The target is a DUF4258 domain-containing protein from Betaproteobacteria.

Target sequence: MAQIPIPFQLSGPMALRLIREIAQDSSRVIVTTHARKRMRERRISLPQVLNCLVKGQIAEGPAQDVHGNWVCTLRWRDAGDFLRVAVALKHDVTTGHKVIVITVMYED

Starting minibinder: RSRARKLTARERRRFRRIARRHVRRLLRRQYGGASDATIDAMTTDTMARLSAAIRHLLSVNAAGGLSLAQIQRELLDYLDDAVQ

Predicted complex (target, then binder):
């Protein structure tokens, strides 16, 4: 049985602010193996992903998993097409907050 | 020509069942000496840990116009990398 949601929830505006702050330092943006493969196949560059993180808007979420990680999808118009980037926000007590890129795709 | 879509609740439930089966298979391969009960507990924990990521991955791929078969392939590829 899931616990009642905790009183501290991450709003869309707060998630966006945090993601934008983290993405200013590209070393804090970690691209998963899956996402890297998709970027190559879909011809999406790291600069395009970073632009989505810095300039985009929340398209879905944030949603929390049972381990407290927050996941959302950002959306950004890249030269007429919308790029979607699914990300997880991770807190690491040693290295601080990171953004993990789960996957990327242009909208159809 | 593909069209962006939203997955139905039934489609999402089916993908979650597919994901659980695949996670169990991956964990069984990695932990061949573990009991069925241990593998099942690890599978349940892994699915809980990945639930939000799976939901968003499915949604992004559906928005990209992928077929259900393509979405399944993307999901399994993600799980191969994520379950370690």
């Amino acid at each position: 049985m899931a616990q009642i949601p905790i009183p501290f929830q991450l709003s869309g505006p707060m998630a966006l602010r945090l993601i934008r702050e983290i993405a200013q330092d590209s070393s804090r943006v970690i691209v998963t193996t899956h996402a890297r493969k998709r970027m190559r196949e879909r011809r999406i560059s790291l600069p395009q992903v970073l632009n989505c993180l810095v300039k985009g808007q929340i398209a879905e979420g944030p949603a929390q998993d049972v381990h407290g990680n927050w996941v959302c999808t950002l959306r950004w118009r890249d030269a007429g097409d919308f790029l979607r980037v699914a990300v997880a926000l991770k807190h690491d007590v040693t290295t601080g907050h990171k953004v993990i890129v789960i996957t990327v795709m242009y909208e159809d | 020509r593909s069209r962006a879509r939203k997955l139905t609740a039934r489609e999402r439930r089916r993908f979650r069942r597919i994901a659980r089966r695949h996670v169990r298979r991956l964990l069984r391969r990695q932990y061949g000496g573990a009991s069925d009960a241990t593998i099942d507990a690890m599978t349940t924990d892994t699915m809980a840990r990945l639930s939000a990521a799976i939901r968003h991955l499915l949604s992004v791929n559906a928005a990209g116009g992928l077929s259900l078969a393509q979405i399944q392939r993307e999901l399994l590829d993600y799980l191969d990398d994520a379950v370690q």

Every structure and binding outcome here is a computed prediction, with no measured affinity behind it.

## Mutant 1: S51L/E74N

Binder S51, in helix 2, grazes target D65, while E74, in helix 3, lies against target R38 and forms salt bridges with R38 and R42. The S51L/E74N variant is predicted to bind far worse than the starting design, which remains the template. It has no reliable bound pose. Removing the negative charge beside the arginines is a plausible cause, but the leucine could also contribute.

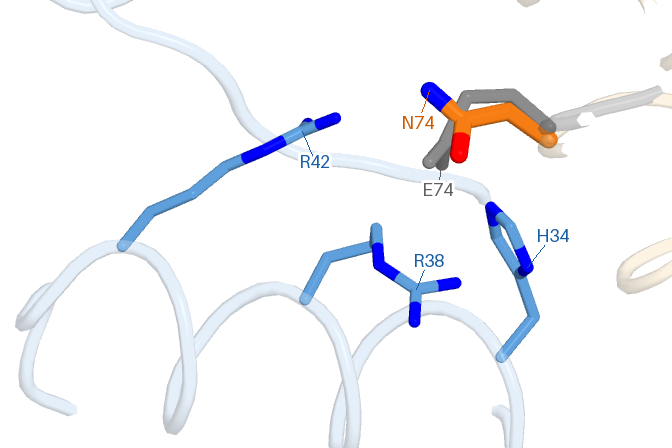
E74N near target H34, R38 and R42, overlaid on the earlier pose, with the old side chain gray, the new one orange and target residues blue. Here and below, any dashes link polar atoms that lie close in one sampled model; the text counts only contacts that most of the models share.

## Mutant 2: S2V/R49F

Binder S2, in the N-terminal loop, brushes target D108, and R49, in helix 2, rests on target H67. Predicted affinity drops sharply with S2V/R49F, so the template stays. The binder cannot be placed with confidence. A rigid phenyl ring may fit this target loop less well than a flexible arginine, though the two replacements are not separated.

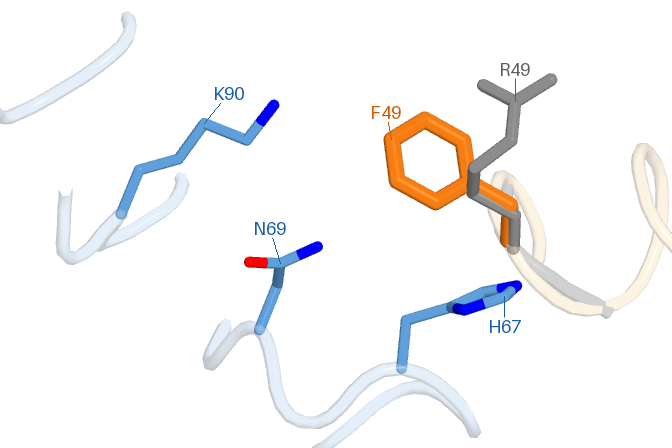
R49F overlaid on the earlier pose, near target H67, N69 and K90.

## Mutant 3: A53L/E74W

Binder A53, in helix 2, lightly touches target V71 and I102, and E74 pairs with target R38 and R42. With A53L/E74W in place, the binder is expected to fall far short of the template, and both replacements are dropped. No convincing complex emerges. Either larger side chain might crowd the interface, and tryptophan cannot form the salt bridges.

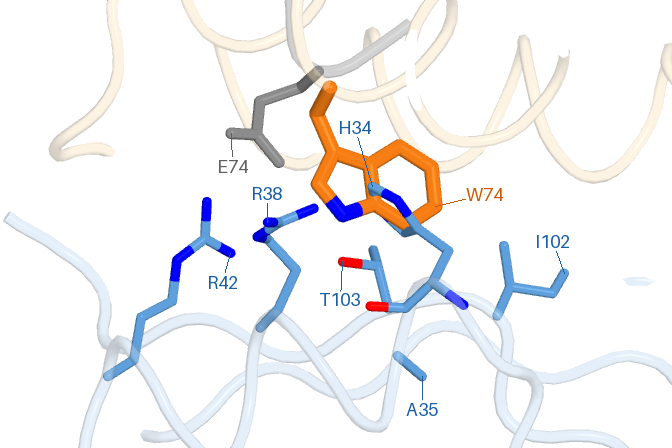
E74W overlaid on the earlier pose, among target H34, A35, R38, R42, I102 and T103.

## Mutant 4: A48G

The methyl group of binder A48, in helix 2, sits against target V66. For the A48G variant, modelled binding is much weaker, and the template is kept. Glycine only skims target V66 and H67, and farther along the helix N61 loses its hydrogen bond to target R42. That distant loss suggests a small shift in how the helix sits, which may matter more than the missing methyl.

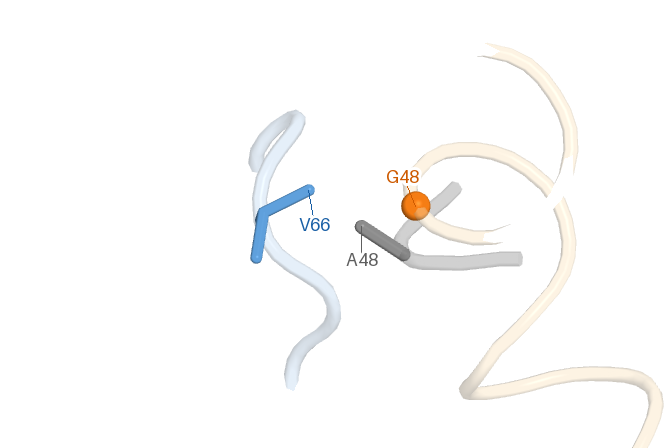
A48G beside target V66.

## Mutant 5: A63N/G65K

Near the end of helix 2, binder A63 leans on target R84 and makes a backbone-to-backbone hydrogen bond with target D108. G65, in the following loop, just reaches D108. A63N/G65K greatly lowers predicted affinity and is discarded. Its bound position is uncertain. The turn may need small residues to approach the target's C-terminus, and glycine permits backbone angles that lysine adopts less easily.

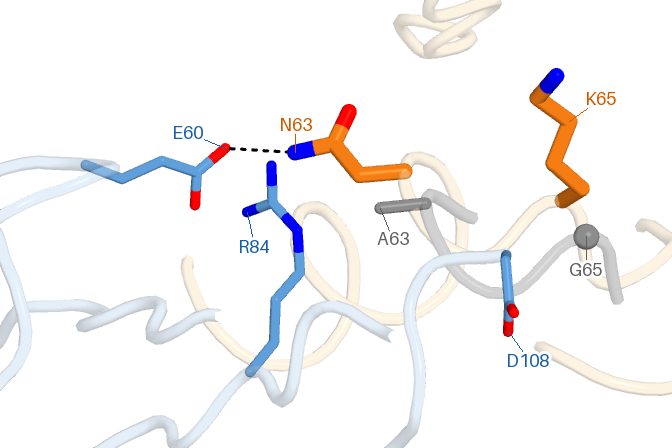
A63N/G65K with target E60, R84 and D108.

## Mutant 6: R12L/A52V

Binder R12, in helix 1, has no lasting contact with the target, whereas A52, in helix 2, packs against target D65 and V71. With R12L/A52V, the binder is predicted to outbind the template, and this mutant takes its place. V52 keeps those contacts and adds target A63, while binder D45 loses its hydrogen bond to target H67. Valine probably fills this partly nonpolar patch better. L12 still makes no steady contact, but an indirect contribution cannot be excluded.

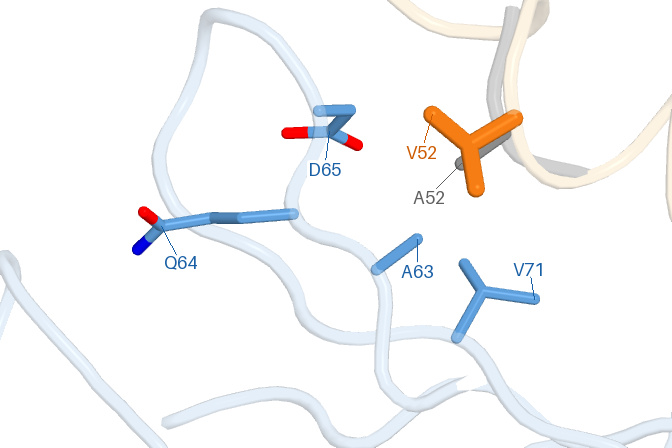
A52V with target A63, Q64, D65 and V71.

## Mutant 7: H56L

Binder H56, in helix 2, lies on the target strand residues E60, V71 and C72 and hydrogen-bonds to target T73. The H56L variant is computed to bind far worse than the template and is set aside. No dependable pose is found. Leucine offers neither a flat ring nor a hydrogen-bonding group, so hydrophobic bulk alone seems insufficient here.

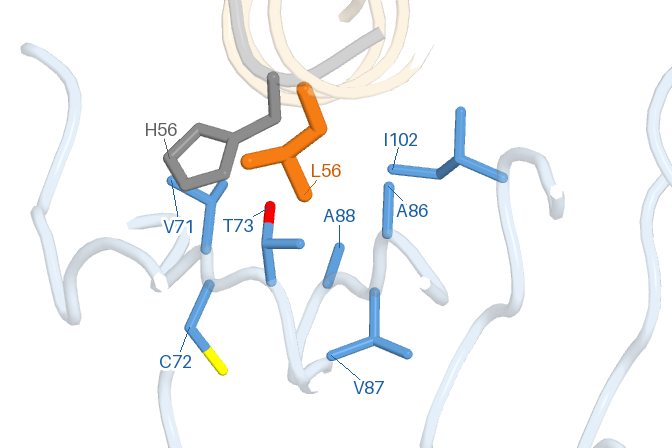
H56L among target V71, C72, T73, A86, V87, A88 and I102.

## Mutant 8: A48G

Binder A48 still rests on target V66, now in a template carrying R12L/A52V. Predicted affinity improves with A48G, which is carried forward. G48 makes only glancing contact with target D65 and V66, and this time N61 keeps its bond to target R42. The contacts do not explain the gain. Perhaps the larger V52, one helical turn away, changes how much room position 48 needs. The contrast with mutant 4 shows that a replacement's predicted effect can depend on its background.

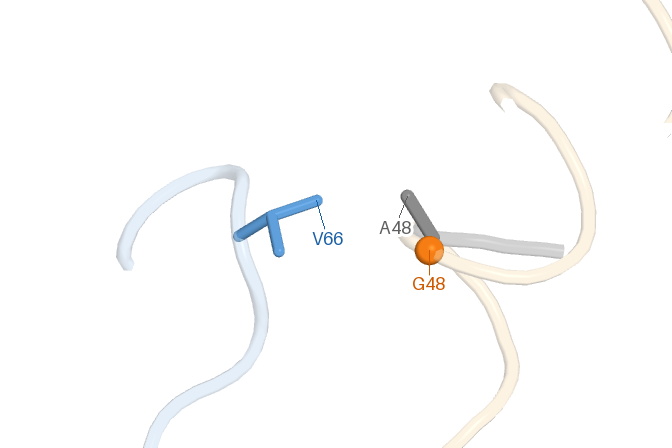
A48G next to target V66.

## Mutant 9: H56N/E74K

Binder H56 covers target E60, V71 and C72 and bonds to T73, while binder E74 pairs with target R38 and R42. With H56N/E74K, the binder is expected to underperform the template by a wide margin, and neither replacement is kept. The model gives no trustworthy complex. Both are suspects: asparagine lacks the ring's packing surface, and lysine brings positive charge toward the arginines.

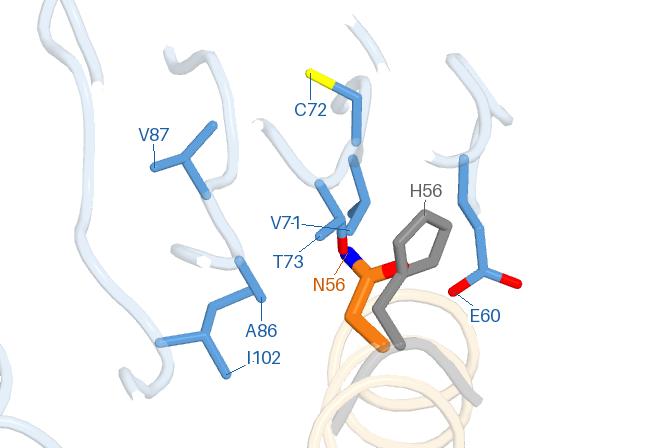
H56N overlaid on the earlier pose, with target E60, V71, C72, T73, A86, V87 and I102.

## Mutant 10: R49Q/G64H

Binder R49 rests on target H67, and G64, at the end of helix 2, skims the target's tail from M105 to D108. For R49Q/G64H, predicted binding is far poorer, leaving the template unchanged. The docking arrangement is unresolved. Histidine may be too large so close to the tail, or the shorter glutamine may cover H67 less well.

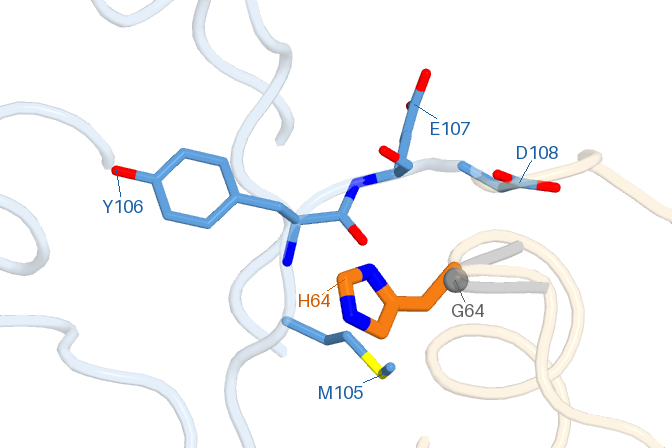
G64H overlaid on the earlier pose, beside target M105, Y106, E107 and D108.

## Mutant 11: D45S

Binder D45, in helix 2, now makes only faint contact with target H67. Modelled affinity falls steeply with D45S, so aspartate stays. No well-defined pose remains, which such a faint contact does not explain. The charge may matter in this arginine-rich binder, but that is conjecture.

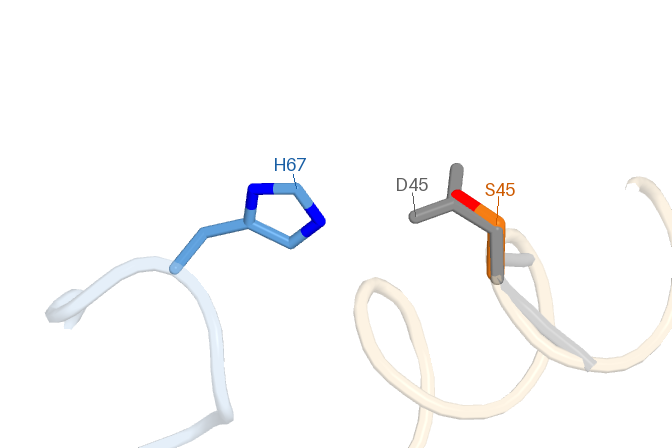
D45S near target H67.

## Mutant 12: R3S

Binder R3, in the N-terminal loop, grazes target D108. With R3S in place, the binder is predicted to roughly match the template, which is retained. S3 has no persistent target contact, suggesting that the arginine's brush with D108 contributes little.

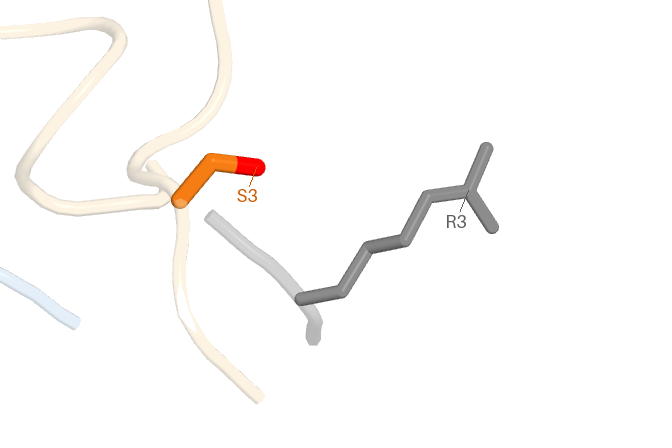
R3S, with the old binder laid onto the new pose and no target residue close enough to draw.

## Mutant 13: H56Y

Binder H56 packs on target E60, V71 and C72 and hydrogen-bonds to T73. The H56Y variant is expected to bind about as well as the template, and histidine stays. Tyrosine covers those residues plus target A63, and its hydrogen bond goes to the backbone of target G61 instead. Binder V60 trades target M105 for A86, and binder D81 stops packing on target H34. Taken with the leucine and asparagine mutants, this suggests the site favors an aromatic ring bearing a polar group.

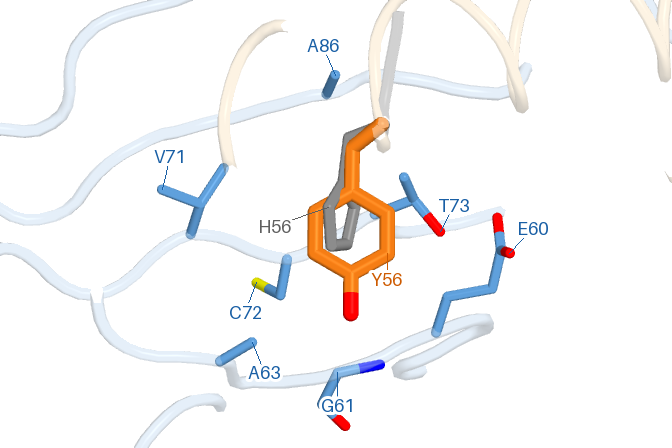
H56Y with target E60, G61, A63, V71, C72, T73 and A86.

## Mutant 14: G64S/D81N

Binder G64 lightly touches target M105 through D108. D81, in helix 3, lies against target T33 and H34 and forms a salt bridge with K37. Predicted affinity is much lower with G64S/D81N, and the template stands. S64 packs on target M105 and hydrogen-bonds to the backbone of Y106, but N81 retains only T33. Binder E74 gains packing on target H34, yet both it and N61 lose their links to target R42. The lost polar interactions probably outweigh the new contacts.

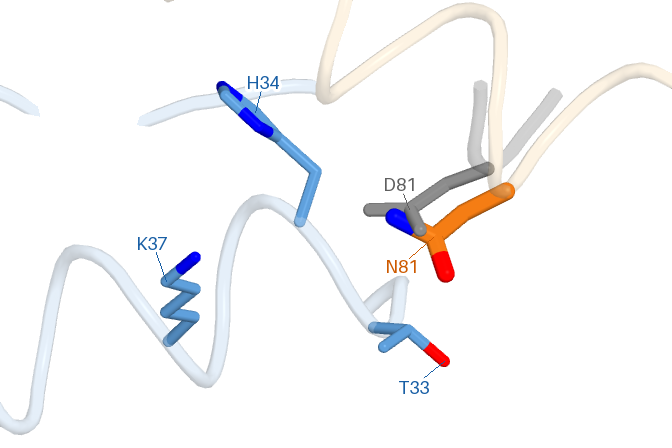
D81N with target T33, H34 and K37.

## Mutant 15: N61T/G64S

Binder N61, in helix 2, hydrogen-bonds to target R42, and G64 skims the target's tail. With N61T/G64S, the binder is computed to trail the template badly, and both replacements are dropped. T61 and S64 pack on target M105, and S64 again bonds to the Y106 backbone. However, the 61 and 74 positions both lose R42, L57 loses target I102, and D81 stops packing on target H34. Both G64S mutants release R42, so serine may pull the binder out of position, although it is never tested alone.

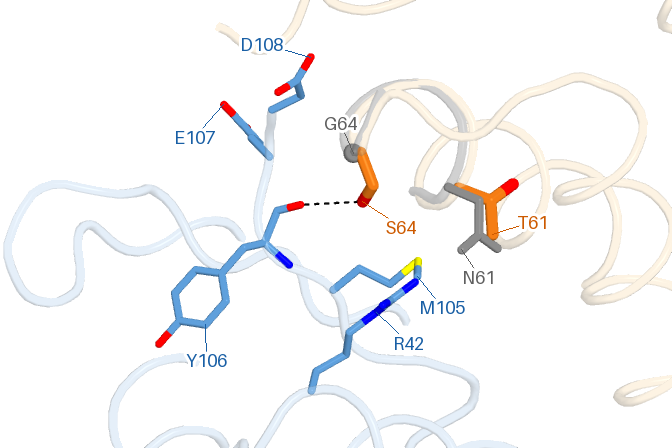
N61T/G64S with target R42, M105, Y106, E107 and D108.

## Mutant 16: K6R/E74D

Binder K6, in the N-terminal loop, has no steady target contact, and E74 packs on target R38 while pairing with R38 and R42. The K6R/E74D variant is predicted to bind better and becomes the template. D74 keeps both salt bridges and adds a hydrogen bond to target H34, although packing on R38 is lost, as is binder L57's contact with target I102. R6 still makes no lasting contact. The shorter acid is therefore the likelier source of the gain, though neither replacement is isolated.

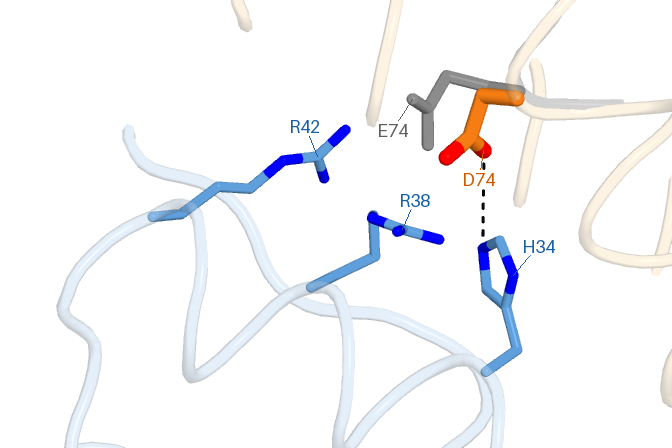
E74D with target H34, R38 and R42.

## The resulting design

The best design overall carries K6R/R12L/A48G/A52V/E74D. It has a confidently modelled interface and is predicted to bind far better than the starting design.

Final sequence: RSRARRLTARELRRFRRIARRHVRRLLRRQYGGASDATIDAMTTDTMGRLSVAIRHLLSVNAAGGLSLAQIQRDLLDYLDDAVQ

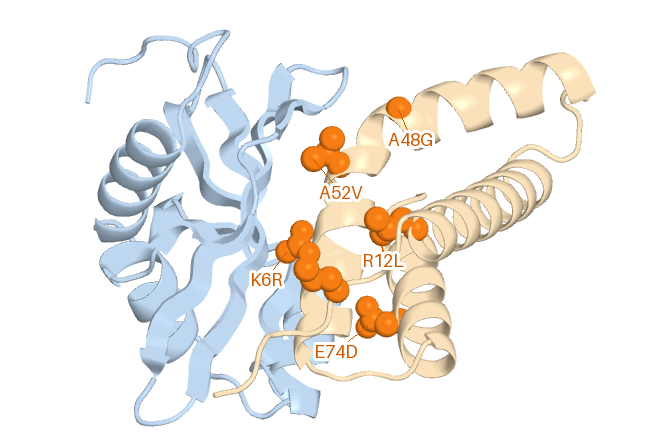
The whole final complex, with the target pale blue, the binder pale orange and side chains that differ from the start as orange spheres.

## What this target wants

The predictions favor acidic residues on binder helix 3, facing the target's basic helix: D74 toward R38 and R42, and D77 and D81 toward K37, with Y78 against H34. Binder N61 adds a hydrogen bond to target R42. Every mutant that removes the charge at 74 or 81 fares much worse, though always alongside another replacement.

Along helix 2, the predictions favor valine at 52 against target A63 and V71, and histidine or tyrosine at 56 near target T73. Nonpolar L57, V60 and L66 cover target T103, R84 and M105, while R55 and S59 engage target E60. Toward the target loop at V66 and H67, they favor keeping D45 and R49, with glycine at 48 only in the background containing V52. Binder position 3 appears tolerant.

The models argue against leucine at 56, larger side chains in the turn at 63 to 65, and new contacts gained at the cost of the binder's hold on target R42.